# Substitutions in a minibinder against a bacterial cysteine methyltransferase

The target was a bacterial cysteine methyltransferase.

Target sequence: MSAAGKKRVQRIRDVVARIPLGKVASYGIVADLAGYPRHARFVGRALGESSDGRSVPWHRVINAQGRIAFPRDSECFAEQSQRLSSEGVTVVAGRIDMTEFSWQPSLDEMLWGPDPVAF

Starting binder sequence: QEERERRIRQYFFLMDFLDYLRDRLRNGGAEDENADGDYTPEEVAEMLERMARLLREDPEFRRMFRAFL

Computed backbone of the complex, before any changes:
């Protein structure tokens, strides 16, 4: 993987790591915050990467419709549902109420946090 | 535990690859060779081989693949 590709994966994983416990974010929002607007697909690829072995809260990332992206009869769906439920996120038939659970980081949190976003 | 995390990451990669192929097939596939994050021909070959093996040997992957189509 190229140096640019490694940087992209790291930026996306850093955004995912900032999603608070009990909140979720869509693939598109994670990509936007990482500096890759309209490239939601990069998020799935970055979550599959095993770079430095660091664990990120991949289970907090869902699709734009507020649903878990894995098929309902899959082990991955069950694992993601279980982790979200243990954090207090209500999951009903794979759907999450984005009005209640969507992460909405403020500009201040992005600029003044431990890892501020570069402009 | 660690094996479960590895399988989850593997499925994220496979789902991303399937999305990539579907997008290329629907959009003609001729214009994005300069787009960031594309798979190289060598990466595509490797992923196809891996998927073929998983389709033969992994019932969970077969379930994931069928639901994706």
């Amino acid at each position: 993987m190229s140096a640019a590709g490694k940087k992209r994966v790291q930026r996306i994983r850093d955004v995912v790591a900032r999603i608070p416990l009990g909140k979720v974010a869509s693939y598109g929002i994670v990509a936007d915050l990482a500096g890759y607007p309209r490239h939601a697909r990069f998020v799935g690829r970055a979550l599959g990467e095993s770079s430095d072995g660091r664990s990120v809260p991949w289970h907090r990332v869902i699709n734009a419709q507020g649903r878990i992206a894995f098929p309902r009869d899959s082990e991955c769906f069950a694992e993601q549902s279980q982790r979200l439920s243990s954090e207090g996120v209500t999951v009903v038939a794979g759907r999450i109420d984005m009005t209640e659970f969507s992460w909405q980081p403020s500009l201040d949190e992005m600029l003044w946090g431990p890892d501020p976003v570069a402009f | 535990q660690e094996e479960r995390e590895r399988r989850i990451r593997q499925y994220f990669f496979l789902m991303d690859f399937l999305d990539y192929l579907r997008d290329r097939l629907r959009n003609g596939g001729a214009e994005d060779e300069n787009a960031d994050g594309d798979y190289t021909p060598e990466e595509v070959a490797e992923m196809l081989e891996r998927m073929a093996r998983l389709l033969r040997e992994d019932p969970e992957f077969r379930r994931m693949f069928r639901a994706f189509l």

All structures and outcomes here came from computed predictions of the interface, not from measurements.

## Round 1: R9Y, F13P, Y39R and E60D

In the starting binder, Arg9 and Phe13 on helix 1 together covered target Arg45 and Gly48 to Ser50. Loop residue Tyr39 also met target Arg45, and Glu60 on helix 3 hydrogen-bonded to the backbone of target Glu75. For these substitutions, predicted binding was lower. The variant could not be placed reliably. Proline may have disrupted helix 1, though its effect was not isolated.

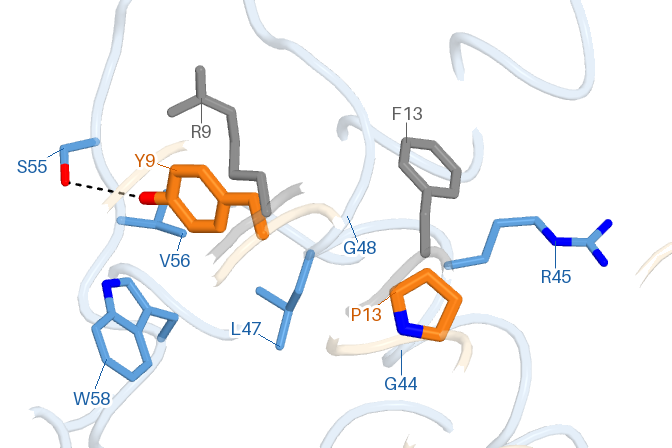
R9Y and F13P near target Arg45, Gly48 and Trp58, with old side chains gray, new ones orange and target residues blue. Only one of the repeated predictions is pictured each time, with dashes for its possible hydrogen bonds; the text follows the consensus of the predictions, so the two can differ.

## Round 2: F12I, Y39E and A67W

Binder Phe12 sat among target Leu47, Trp58 and Phe70, while Tyr39 leaned on target Arg45 and Ala67 on target Pro71. Introduced into the current lead, these substitutions produced a predicted loss in binding. No dependable pose emerged. Isoleucine may have filled the hydrophobic patch less well, and tryptophan may have crowded target Pro71.

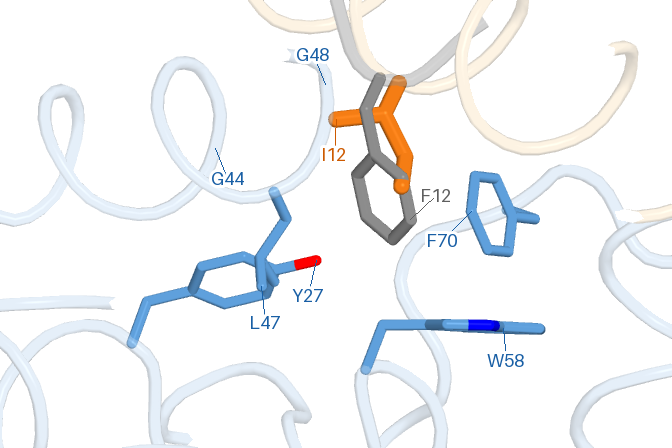
F12I among target Leu47, Trp58 and Phe70.

## Round 3: R4K and E5L

Early in helix 1, binder Arg4 lay against target Glu79, and Glu5 made a hydrogen bond to target Trp58 and a salt bridge to target Arg83. Once both were replaced, the design became a weaker binder in the prediction. Its placement was uncertain, but leucine can make neither of glutamate's polar interactions, a plausible cost.

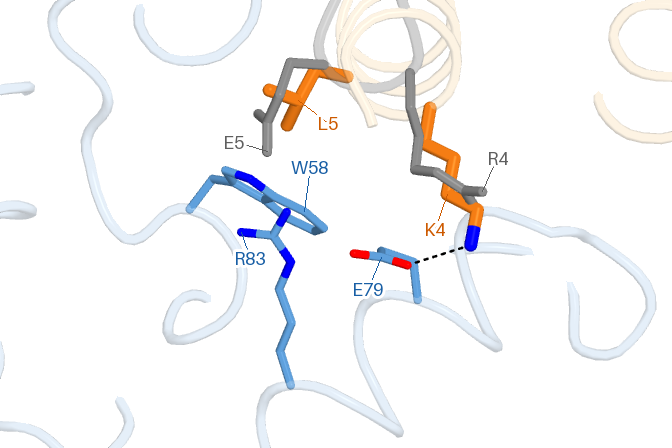
E5L and R4K beside target Trp58, Glu79 and Arg83.

## Round 4: R4S, R9F, G37Q and D38E

Consider changing helix 1 and the loop together. Binder Arg4 touched target Glu79, and Arg9 touched target Gly48 and Ser50. The Gly37 backbone hydrogen-bonded to target Arg41 and Arg45, and binder Asp38 grazed the latter. Relative to the current lead, modelled affinity was lowered. With no trustworthy pose, the contacts could not identify the cause.

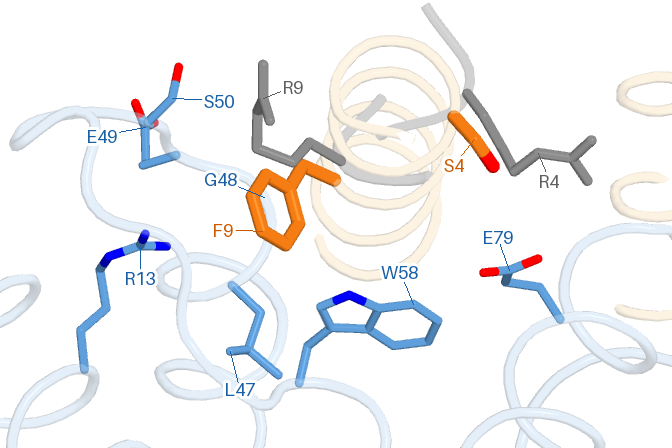
R9F and R4S with target Gly48, Ser50 and Glu79.

## Round 5: D16N, L25A and E60D

Binder Asp16 formed a salt bridge with target Arg41, Leu25 had no stable target contact, and Glu60 lay along target Ser74 and Glu75. Scoring these substitutions suggested essentially unchanged predicted binding, so the starting design remained the current lead.

The binder shifted, with Asn16 hydrogen-bonding to target Tyr27 and Met15 reaching target Phe70. Binder Asp60 disengaged, Ala25 stayed clear, and the loop lost contacts with target Arg45. Gains and losses apparently cancelled.

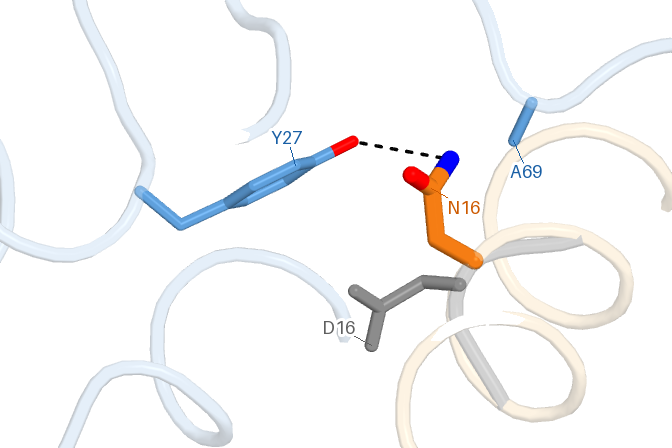
D16N near target Tyr27 and Ala69, with the old binder superposed on the new pose.

## Round 6: F13M, Y39F, R63A and M64R

Binder Phe13 and Tyr39 both touched target Arg45. On helix 3, Arg63 hydrogen-bonded to the backbone of target Asp73, and Met64 covered target Phe70 and Pro71. For this set, computed binding was lower. No clear binding mode was found. Alanine cannot keep that side-chain hydrogen bond, and a charge at position 64 probably suited the nonpolar surface poorly.

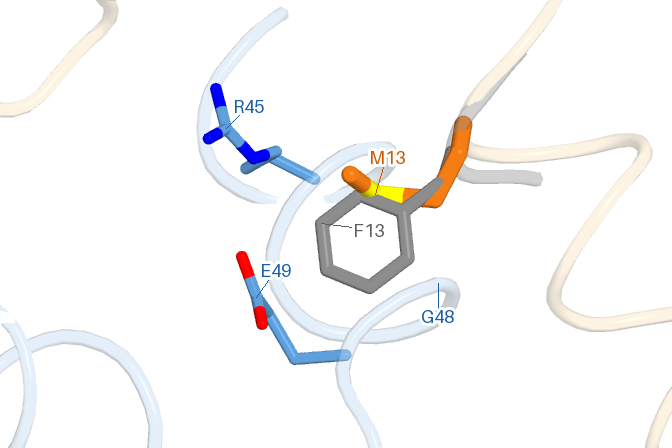
F13M beside target Arg45, Gly48 and Glu49.

## Round 7: F13K, D36F, Y39F and E43Q

Binder Phe13 and Tyr39 rested on target Arg45, which Glu43 on helix 2 only brushed. Loop residue Asp36 skimmed target Arg8. Introduced into the current lead, these substitutions produced a loss in predicted binding. The pose was unresolved, but adding lysine and removing two acids near target arginines may have been electrostatically unfavorable.

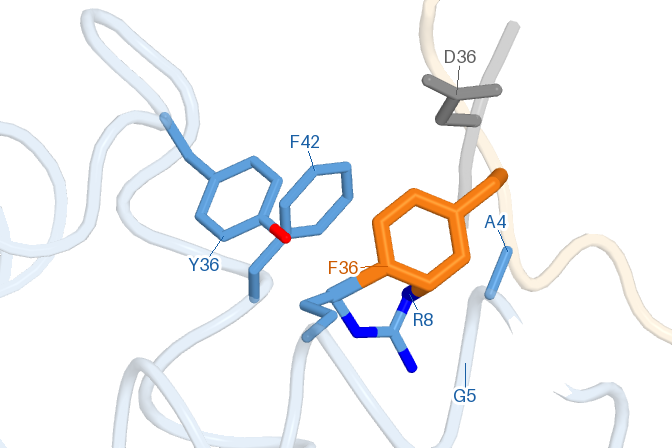
D36F near target Arg8, Tyr36 and Phe42.

## Round 8: R4E and F12I

Binder Arg4 contacted target Glu79, and Phe12 occupied the patch around target Trp58. Once R4E and F12I were introduced, the design was predicted to bind more weakly. It again lacked a reliable pose. F12I had now appeared in two losses, suggesting that the ring mattered, although repulsion between binder Glu4 and target Glu79 could also explain this one.

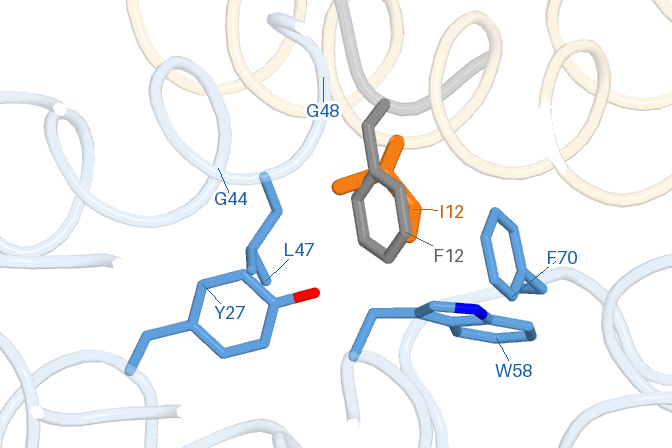
F12I with target Tyr27, Leu47, Trp58 and Phe70.

## Round 9: D16A and D38E

Consider two binder aspartates: Asp16 paired with target Arg41 and touched target Arg45, which Asp38 scarcely reached. With both replaced, predicted affinity was raised, and this variant became the current lead.

Ala16 fitted against target Gly44 and Arg45. Glu38 formed a salt bridge with target Arg41, lay against target Phe42 and made a backbone hydrogen bond to target Arg45, a bond that binder Gly37 lost. Binder Asp23 also paired with target Arg41. A small residue at 16 probably allowed a close fit while other acids took over the charge pairing, but neither substitution was tested alone.

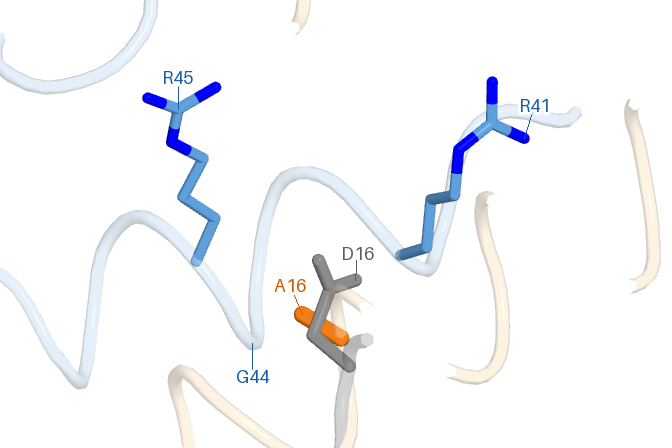
D16A facing target Arg41, Gly44 and Arg45.

## Round 10: R7H, R9Q and D32T

Binder Arg7 grazed target Glu75, Arg9 spanned target Gly48 and Ser50, and loop residue Asp32 hydrogen-bonded to target His39. Scoring the substitutions suggested poorer predicted binding. His7 and Thr32 made no lasting contacts, and Gln9 kept only target Gly48. Target Arg41 exchanged its salt bridge with binder Glu38 for one with binder Asp19. The shorter or uncharged replacements probably gave up useful peripheral contacts.

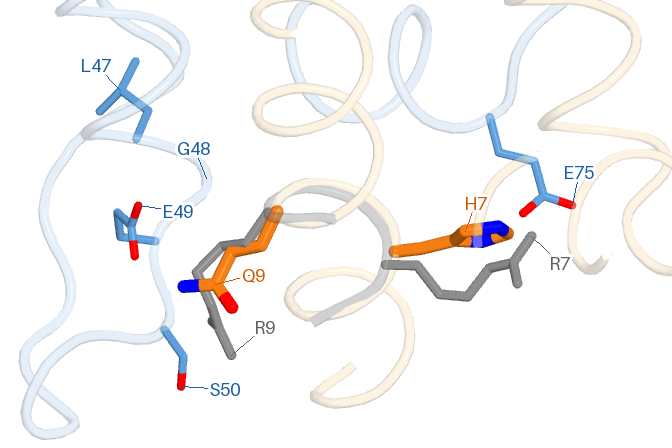
R9Q and R7H with target Gly48, Ser50 and Glu75.

## Round 11: E38Y and R63H

Binder Glu38 engaged target Arg41, Phe42 and Arg45, while binder Arg63 bonded to the backbone of target Asp73. For this pair, predicted binding was far lower. The complex could not be modelled with confidence. Tyrosine lacks the charge for the salt bridge, and histidine lacks arginine's reach, so both may have contributed.

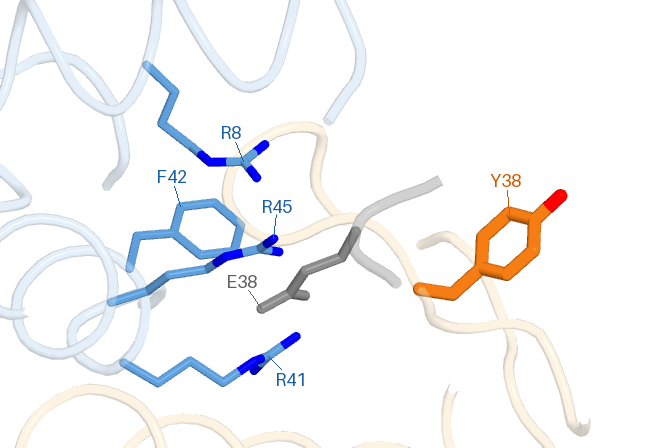
E38Y near target Arg41, Phe42 and Arg45, with the variant superposed on the earlier pose.

## Round 12: E5D, A16L and E60K

Binder Glu5 paired with target Arg83, and Ala16 nestled against target Gly44 and Arg45. Binder Glu60 hydrogen-bonded to the backbone of target Glu75 and Cys76, despite the nearby like charge. Introduced into the current lead, these substitutions produced a computed loss in binding.

Asp5 kept its salt bridge and Lys60 gained one with target Glu75, but the binder shifted, bringing Leu16 to target Tyr27 and taking Arg4 off target Glu79. Leucine may have been too bulky for alanine's site, and the lost hydrogen bonds at position 60 may also have mattered.

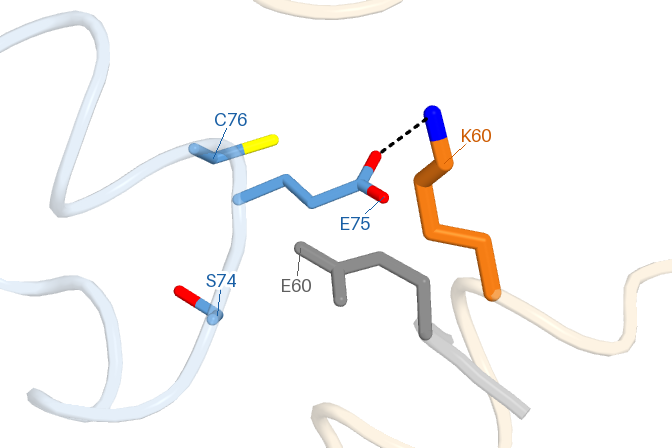
E60K beside target Ser74, Glu75 and Cys76.

## Round 13: F12P and N34E

Binder Phe12 was surrounded by target Tyr27, Gly44, Leu47, Trp58 and Phe70. In the binder's loop, Asn34 touched target Tyr36, His39 and Phe42 and made a backbone hydrogen bond to target Arg8. Once both were replaced, the design became a far weaker binder in the prediction. No credible pose remained. Proline was the likelier cause, since it removes the aromatic anchor and tends to break helices.

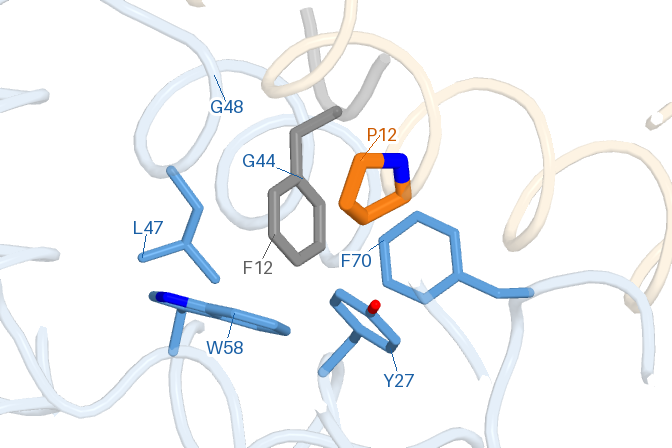
F12P among target Tyr27, Leu47, Trp58 and Phe70.

## Round 14: Y11G, M15I, Y39F and F65A

Consider binder Tyr11, which touched target Cys76, and Tyr39, which touched target Arg45, along with binder Met15 and Phe65, neither in stable contact. With all four replaced, predicted affinity was raised greatly, and the variant became the current lead.

In a shifted pose, Ile15 met target Ala69 and Phe70, and Phe39 settled against target Arg41, Phe42 and Arg45. Gly11 only brushed target Phe70, and Ala65 stayed out of contact. Binder Glu5 lost its salt bridge, and Phe13 left target Arg45 and Gly48. Removing bulky rings may have let the binder reseat with better nonpolar packing. Y39F had also appeared in two losing sets, so it could not take the credit alone.

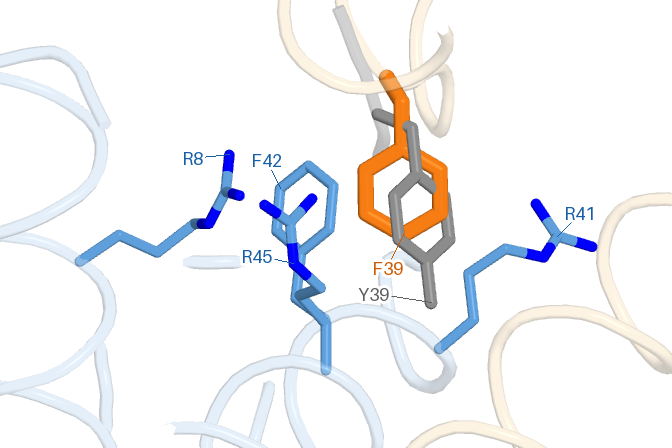
Y39F with target Arg41, Phe42 and Arg45, with the old binder superposed on the new pose.

## Round 15: G37I, F39L and E46W

The backbone of binder Gly37 bonded to target His39, and Phe39 lay across target Arg41, Phe42 and Arg45. On helix 2, Glu46 paired with target Arg45 and bonded to the backbone of target Met1. Scoring these substitutions suggested far poorer predicted binding. Ile37 lost contact, Leu39 hardly reached target Arg45, and Trp46 merely grazed target Glu49. Losing both the ring and an acid around target Arg45 was the likely reason.

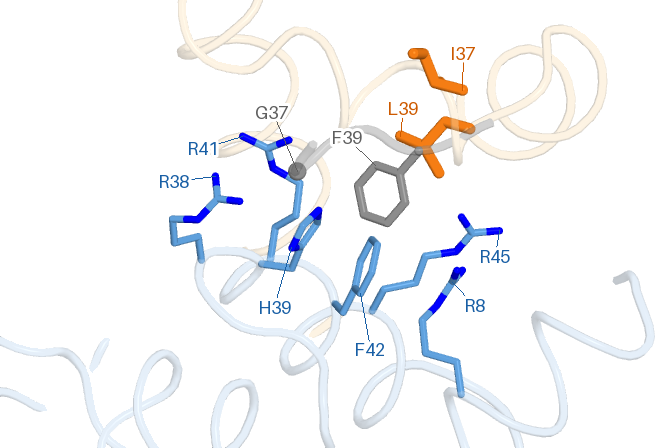
F39L and G37I near target His39, Arg41, Phe42 and Arg45.

## Round 16: N34E, G37R and L48A

Of these binder residues, only Gly37 held a stable contact, its backbone bond to target His39. Asn34 in the loop and Leu48 on helix 2 had none. For this set, predicted binding was higher, and it was carried forward. None of the new residues steadily touched the target, although binder Glu38 gained packing against target Arg41 and Phe42. The loop may have rearranged, but the contacts did not clearly explain the gain.

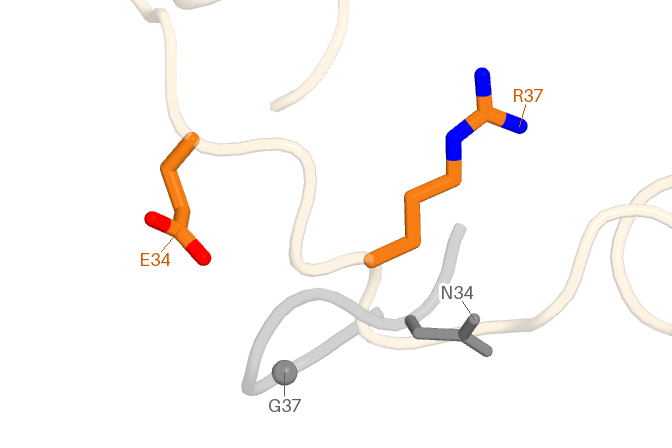
G37R and N34E, with the old binder superposed on the new pose and no target residue near enough to draw.

## What this target wants from a binder

The best design combined the substitutions of rounds 9, 14 and 16. It had a confidently modelled interface and was predicted to bind far better than the start.

Final binder sequence: QEERERRIRQGFFLIAFLDYLRDRLRNGGAEDEEADREFTPEEVAEMAERMARLLREDPEFRRMARAFL

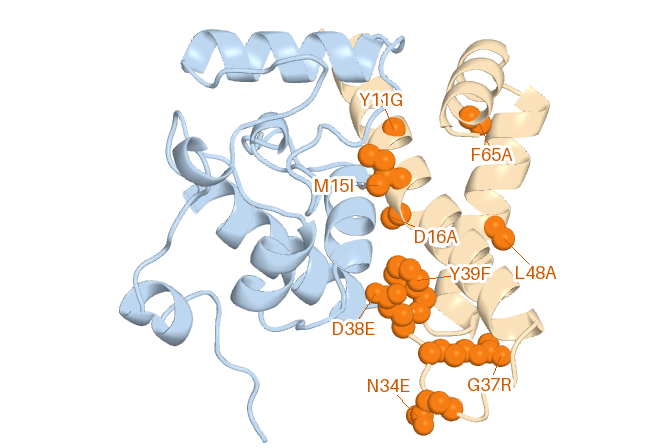
The final complex, with the target pale blue, the binder pale orange and side chains that differ from the start as orange spheres.

The predictions favored a nonpolar face on binder helix 1: aromatic Phe12 against target Tyr27, Leu47, Trp58 and Phe70, aliphatic Ile8 and Ile15 flanking it, and small Ala16 against target Gly44 and Arg45. Binder Ala67 and Phe68 extended this surface over target Pro71.

They also favored acids around the target's arginines. Binder Asp19, Asp23 and Glu38 paired with target Arg41, and binder Glu43 and Glu46 with target Arg45, while the ring of binder Phe39 lay against both arginines and target Phe42.

The predictions argued against proline in helix 1, losing the rings at 12 or 39, adding bulk at 16, and replacing the acids at 38 or 46 with aromatics. Because every round combined substitutions, each of these preferences remained an inference.